The target is a GIY-YIG nuclease family protein from Methylothermaceae. The site addressed here combines helix, strand and loop residues, including the C-terminal tail, and the binder is a 114-residue nanobody.

Target sequence: MLTDQPGTYVLWLRCAIQGERPIGKLGTLHLQPGYYAYVGSAFGPGGLRARIQHHLRTPKRPHWHIDYLREVTIAQEIWFIHGDRCMEHRWAGRLAQLPEVRIPLAGFGSSDCRCPAHLFHCKSVLQPFPDPGLQRFRT

Starting nanobody sequence: QVQLVESGGGLVQVGGSLRLSCVVSGSILSLDLMGWYRQAPGKRREMVADIFRSGITKYAGSVKGRFTISRDNAKKTSYLQMNNVKPEDTGVYYCRLETLPEYWGQGTQVTVSS

Predicted complex (target, then binder):
């Protein structure tokens, strides 16, 4: 279950539309039907629970890159793992190497990161990583 | 306990108008996709209209140009404005909230009479 402890997550968002979506000052995301995977971590106050709740809540105005995408997508599934070791770059790297996965907009969610991306697109939600302790929250 | 409550259904004459409302009550984090579905007797439940948080809408071909979906995020409410109704619009109208997880209302009857 999600707790206030730190950890790493993948937020899966279903997209049922095709079109263009400005993402703040980053650029234009060319929306494609399918699923977007957003990889992040939560080592601040409130841990995974607070970070995931923040991403799920409806803000009055978008402030973060993910907020723009959340306005046109449906939260589908969340992978998460608790622990003091951040898995964010490992999980983002693993997704980036899969042939069925695309990077739809470079720099999404990664202004201070050397990873190629933290947002990915594919036609279906993937099988969860085999990491021990990984959990799923889905409908 | 999240609940979706439809209102505004009833009898309407062919060519007339009716407005349905759906209020979401309870503790919910997000209103990702609000929508309306309908079911005529002996038929499958079919999509009528969807509206995203952004205000982007999608409509079934059979209602496009006649029905309008809208939402009020502050009131956690969606509306279906039904104009120029036809006999084939008769059925039970259900509101839907698709998020994590999804929710359905109990339905409201719309009957189009000549």
């Amino acid at each position: 279950m999600l707790t206030d402890q730190p950890g790493t997550y993948v937020l899966w968002l279903r997209c049922a539309i095709q079109g263009e979506r400005p993402i703040g000052k980053l650029g234009t995301l060319h929306l494609q039907p399918g699923y977007y995977a957003y990889v992040g971590s939560a080592f601040g106050p409130g841990g995974l629970r607070a970070r995931i709740q923040h991403h799920l809540r409806t803000p009055k105005r978008p402030h973060w890159h993910i907020d723009y995408l959340r306005e046109v997508t449906i939260a589908q599934e969340i992978w998460f793992i608790h622990g003091d070791r951040c898995m964010e770059h490992r999980w983002a790297g693993r997704l980036a190497q899969l042939p069925e996965v695309r990077i739809p907009l470079a720099g999404f969610g990664s202004s201070d990161c050397r990873c190629p991306a933290h947002l990915f697109h594919c036609k279906s939600v993937l099988q969860p990583f085999p990491d021990p302790g990984l959990q799923r929250f889905r409908t | 306990q999240v609940q979706l409550v439809e209102s505004g259904g009833g009898l309407v004459q062919v060519g007339g108008s009716l407005r349905l409302s759906c209020v979401v009550s309870g503790s919910i984090l997000s209103l990702d996709l609000m929508g309306w579905y309908r079911q005529a007797p002996g038929k499958r439940r079919e999509m009528v209209a969807d509206i995203f948080r952004s205000g982007i809408t999608k409509y079934a071909g059979s209602v496009k140009g006649r029905f309008t979906i809208s939402r009020d995020n502050a009131k956690k409410t969606s509306y279906l404005q039904m104009n120029n109704v036809k006999p084939e619009d008769t059925g039970v109208y259900y509101c839907r909230l698709e998020t994590l997880p999804e929710y359905w209302g109990q339905g409201t009857q719309v009957t189009v009479s000549s």

All structures and binding outcomes described here are computed, and none comes from an experiment. Residues are numbered sequentially along each chain, not by an antibody scheme. Each step mutates the working design, meaning the best design so far, and is compared with it.

In step 1, Leu100Ala in CDR3 is predicted to diminish binding. The leucine lies against target Ala75, Phe137 and Thr139, whereas alanine reaches only Gln76. Contacts also shift elsewhere, with binder Leu29 losing its backbone hydrogen bond to target Thr58. A methyl group is probably too small to cover this surface, and Leu100 stays.

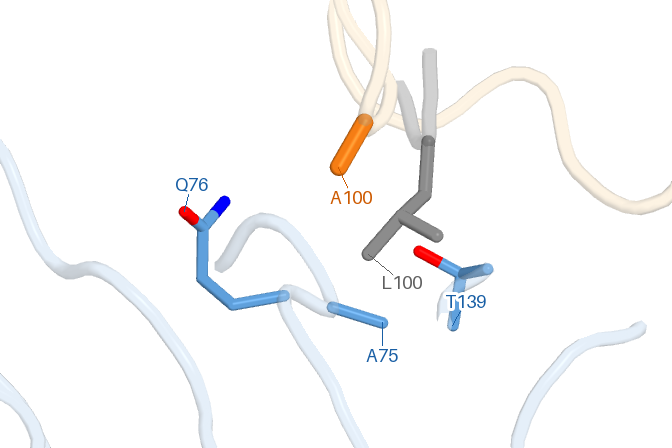
Leu100Ala is shown near target Ala75, Gln76 and Thr139, with the old binder laid onto the new pose, the old side chain gray, the new one orange and target residues blue. Only one of the repeated predictions is pictured each time, with dashes for its possible hydrogen bonds; only those that persist from model to model count as bonds in the text.

Step 2 makes Phe52Lys in CDR2, and the modelled interaction gets much weaker. Phe52 covers a hydrophobic patch formed by target Ile17, Val72 and Ile74. The variant cannot be placed reliably on the target, so its contacts are unknown, but burying a charge among these aliphatic side chains is likely to be costly.

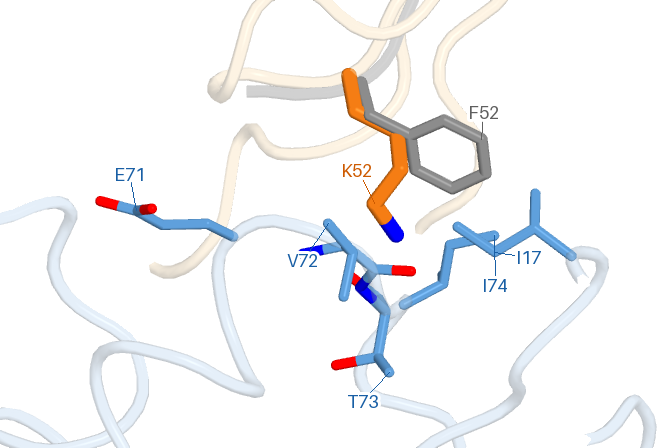
Phe52Lys is overlaid on the earlier pose beside target Ile17, Val72 and Ile74.

Phe52Pro, in step 3, is predicted to diminish binding sharply, and no dependable complex emerges. Although proline is nonpolar, its compact ring may fall short of the patch that phenylalanine covers, and it may also distort the backbone. The working design keeps Phe52.

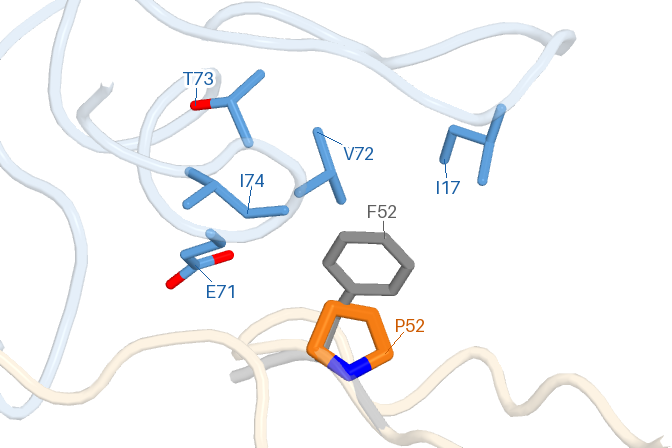
Phe52Pro is overlaid on the earlier pose with target Ile17 and Glu71 through Ile74.

Step 4 pairs Asp32Phe in CDR1 with Ser54Tyr in CDR2, which greatly weakens the modelled interaction. Asp32 forms a salt bridge with target Arg70, touches Ile74 and hydrogen-bonds to the Ala75 backbone. Binder Ser54 sits close enough to target Glu71 for their backbones to hydrogen-bond. The variant has no well-defined binding mode. Lost charge pairing or aromatic bulk could be responsible, and the two mutations cannot be separated here.

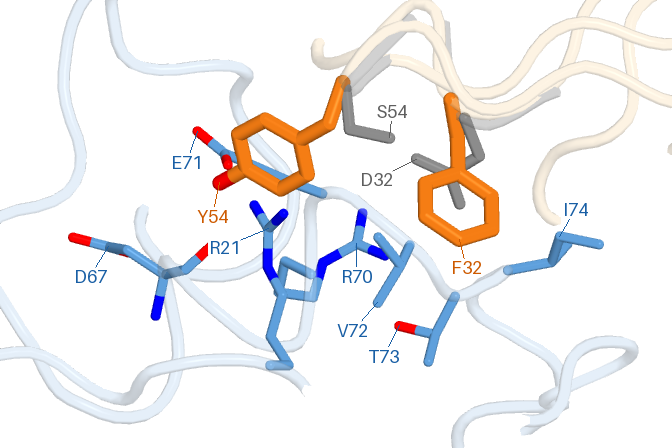
Asp32Phe and Ser54Tyr are overlaid on the earlier pose near target Arg70, Glu71 and Ile74.

With Arg53Asn in CDR2 and Glu98Phe in CDR3, step 5 brings a large drop in predicted binding. Arg53 hydrogen-bonds to target Thr58 and lies along Arg70 and Glu71, while binder Glu98 forms a salt bridge with target Arg14 and touches Ile74. The new complex is too uncertain to read. Asparagine has less reach and phenylalanine cannot form a salt bridge, so either mutation may contribute.

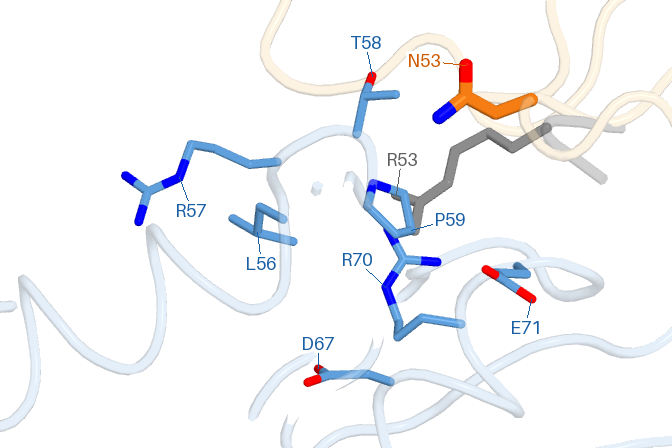
Arg53Asn is shown with target Thr58, Arg70 and Glu71.

In step 6, Leu100Val makes the modelled interaction far weaker, leaving the nanobody without a reliable position. Valine is hydrophobic, but it is shorter than leucine and branches next to the backbone, so it may fit poorly against target Ala75, Phe137 and Thr139. The contacts do not explain why it fares worse than alanine.

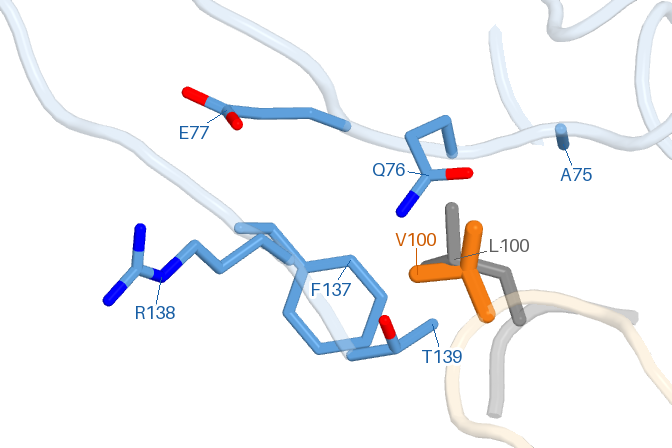
Leu100Val is shown with target Ala75, Gln76, Phe137 and Thr139.

Step 7 combines Ser30Met and Leu33Met in CDR1 and is predicted to diminish binding substantially. Ser30 hydrogen-bonds to target Thr58, Arg70 and the Leu56 backbone, and binder Leu33 rests on target Ile74. No trustworthy contacts are available for the methionines. One removes a hydroxyl and the other replaces a branched side chain with a more flexible one, and both changes could loosen the fit.

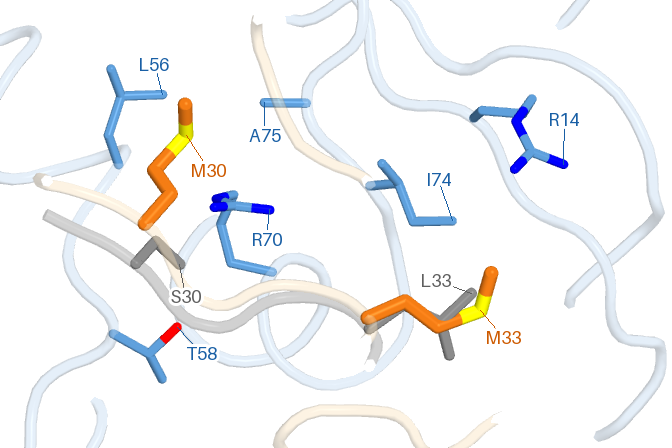
Ser30Met and Leu33Met are shown with target Leu56, Thr58, Arg70 and Ile74.

The modelled interaction gets much weaker with Asp32Val in step 8, and the variant finds no settled orientation. Valine can supply neither the salt bridge to target Arg70 nor the side-chain hydrogen bond to the Ala75 backbone. This single mutation suggests that the carboxylate matters, consistent with step 4.

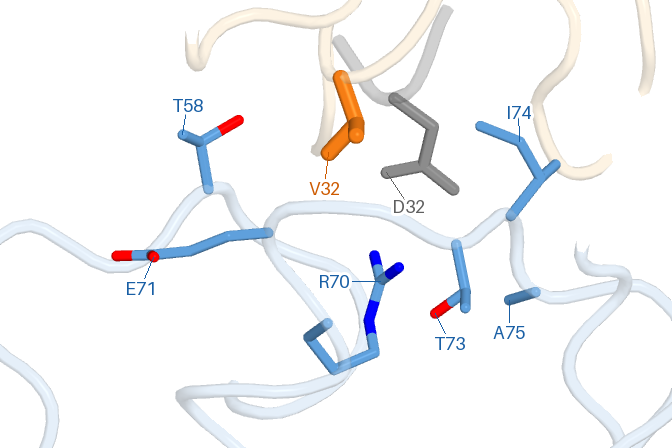
Asp32Val is shown with target Arg70, Ile74 and Ala75.

Step 9 reverses a charge with Arg53Asp, and predicted binding diminishes. The binder's arginine lies close to the like charge of target Arg70, so an acid might seem a better partner. Aspartate keeps a hydrogen bond to target Thr58, but it no longer packs against Arg70 or Glu71, and binder Ser30 loses its hydrogen bond to Arg70. The reach of the long side chain apparently outweighs the repulsion.

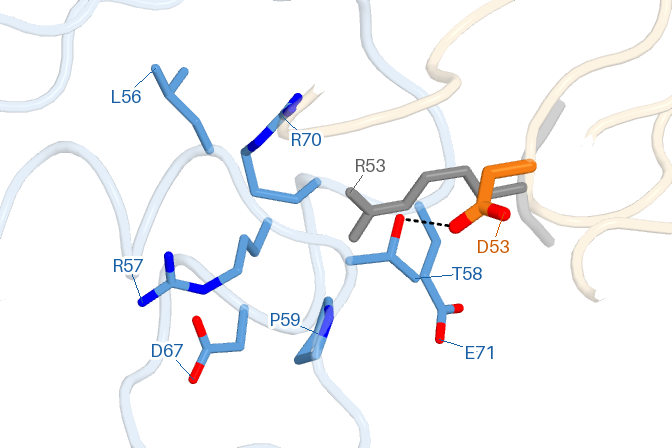
Arg53Asp is shown with target Thr58, Asp67, Arg70 and Glu71.

Ser30Phe, in step 10, is predicted to diminish binding severely. The bound arrangement is uncertain, but a phenyl ring cannot replace the serine's hydrogen bonds and may crowd target Leu56, Thr58 and Arg70. The working design is still the starting sequence.

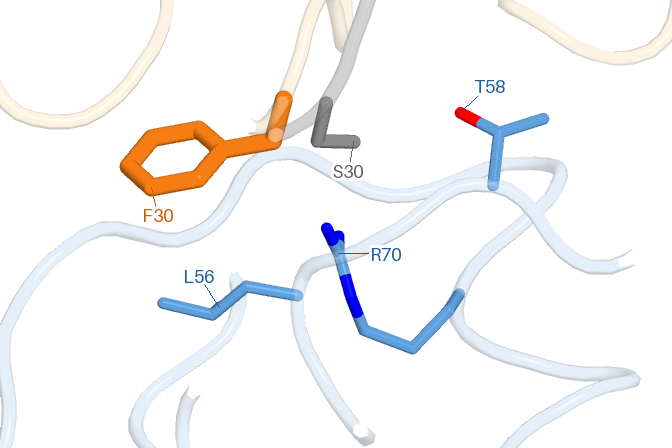
Ser30Phe is shown with target Leu56, Thr58 and Arg70.

Step 11 introduces Phe52Leu in CDR2 and Tyr103Trp in CDR3, and the modelled interaction gets stronger. Leucine covers the same target residues as phenylalanine, Ile17, Val72 and Ile74, so the patch does not appear to need an aromatic ring. Neither residue at binder position 103 contacts the target consistently, and binder Lys58 loses a hydrogen bond to the target Ala16 backbone. The contacts do not explain the gain, which cannot be assigned to either mutation alone. Both enter the working design.

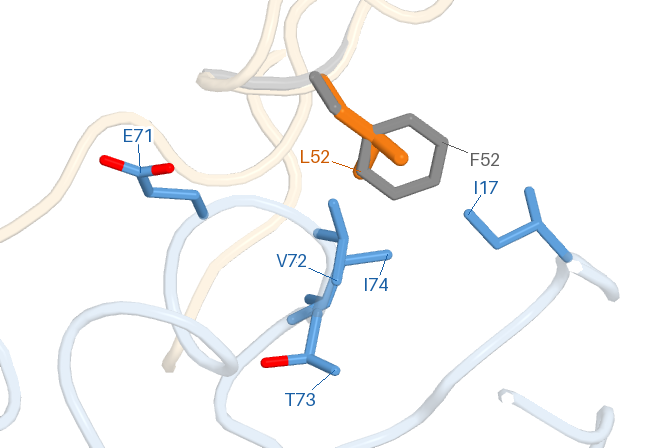
Phe52Leu is shown with target Ile17, Val72 and Ile74.

In step 12, Ser30Met on its own weakens the modelled interaction and is not kept. In this working design, the serine only grazes target Leu56, Thr58 and Arg70. Methionine settles against Leu56, but binder Leu29 loses its contact with that residue, and binder Arg53 loses its hydrogen bond to Thr58 and its packing against Arg70. The larger side chain seems to gain its contact at its neighbours' expense.

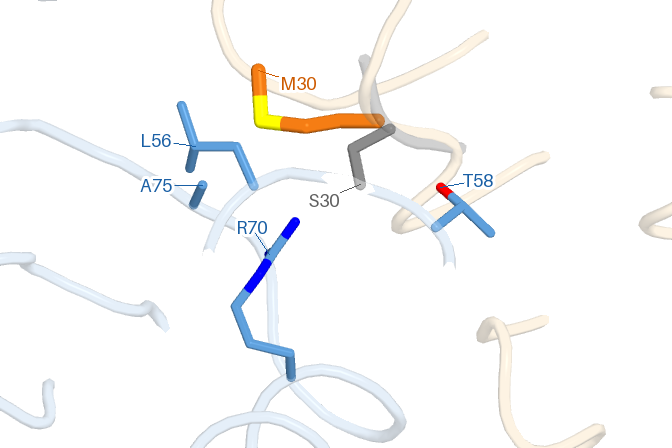
Ser30Met is shown with target Leu56, Thr58, Arg70 and Ala75.

Leu52Gln and Ser54Gly, made together in step 13, are predicted to diminish binding greatly, and neither is retained. The variant yields no convincing complex. Glutamine would bring a polar amide to the hydrophobic patch that Leu52 covers, echoing the lysine of step 2. Glycine may loosen the loop where Ser54 hydrogen-bonds to target Glu71. Their separate effects are unknown.

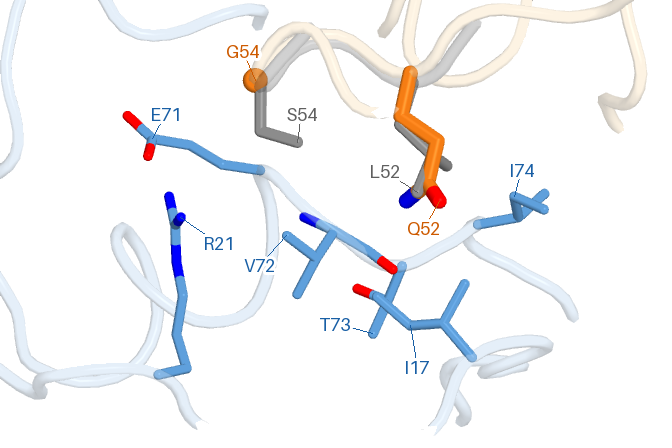
Leu52Gln and Ser54Gly are overlaid on the earlier pose near target Ile17, Glu71, Val72 and Ile74.

Step 14, Pro101Gly in CDR3, is predicted to boost binding. Proline rests on target Thr139, while glycine only brushes Gln76 and Thr139. The neighbouring binder residue, Leu100, gains backbone-to-backbone hydrogen bonds with target Ala75 and Thr139 and now reaches Leu56. It gives up contact with target Arg138, as binder Leu29 does with target Arg57. Removing the proline ring plausibly frees the loop to seat Leu100 more closely. Gly101 joins the working design.

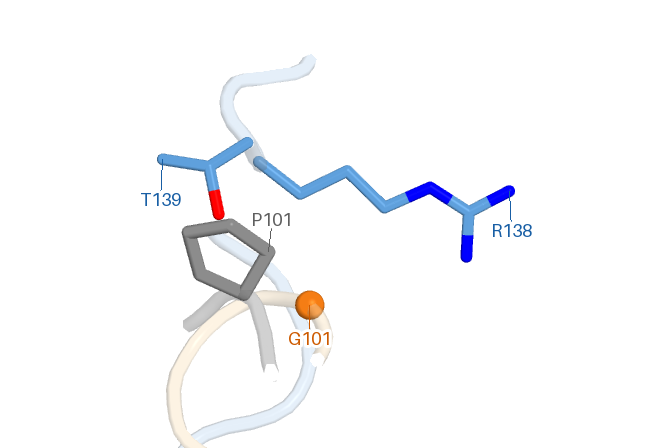
Pro101Gly is shown with target Arg138 and Thr139.

In step 15, Ser54Thr and Gly101Asp together make the modelled interaction weaker. Threonine still touches target Glu71 but lacks the serine's hydrogen bonds to its backbone. Aspartate makes only marginal contact with target Thr139, and binder Leu100 loses a hydrogen bond to that residue. New hydrogen bonds from binder Ser30 and Arg53 apparently do not compensate. Either mutation could account for the decline, and both are discarded.

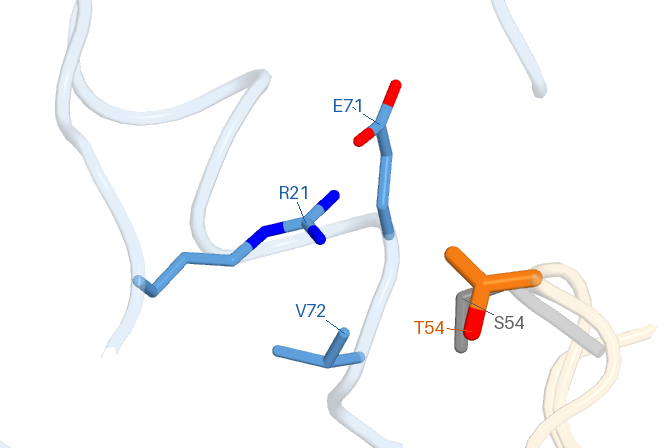
Ser54Thr is shown with target Arg21, Glu71 and Val72.

The best design overall carries Phe52Leu, Pro101Gly and Tyr103Trp. Its predicted binding is far stronger than that of the starting nanobody, and its interface is modelled with confidence. In this complex, binder Trp103 lies against target Thr139.

Final nanobody sequence: QVQLVESGGGLVQVGGSLRLSCVVSGSILSLDLMGWYRQAPGKRREMVADILRSGITKYAGSVKGRFTISRDNAKKTSYLQMNNVKPEDTGVYYCRLETLGEWWGQGTQVTVSS

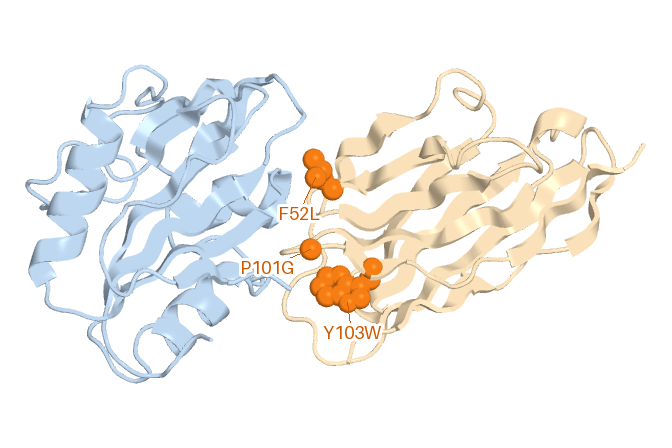
The whole final complex is shown with the target pale blue, the binder pale orange and the side chains that differ from the start as orange spheres.

The predictions favor a binder that covers two largely nonpolar surfaces on this target. One, formed by target Ile17, Val72 and Ile74, is met by binder Leu33, Leu52 and Ile56, and position 52 does best with a sizeable hydrophobic side chain. The other, comprising target Leu56, Ala75 through Ile78 and Phe137, is met by binder Leu100. Leucine is preferred there over alanine or valine, and an adjacent Gly101 appears to help its backbone pair with the target.

Around these surfaces, the predictions favor keeping binder Asp32 opposite target Arg70, a long arginine at position 53 and a small serine at position 30. They also support binder Glu98 opposite target Arg14 and binder Ser54 against target Glu71, although those two are changed only alongside other mutations. The changes to avoid are charged or polar residues and proline at position 52, shorter side chains at 53 and 100, added bulk at 30, and nonpolar replacements for the salt-bridging acids.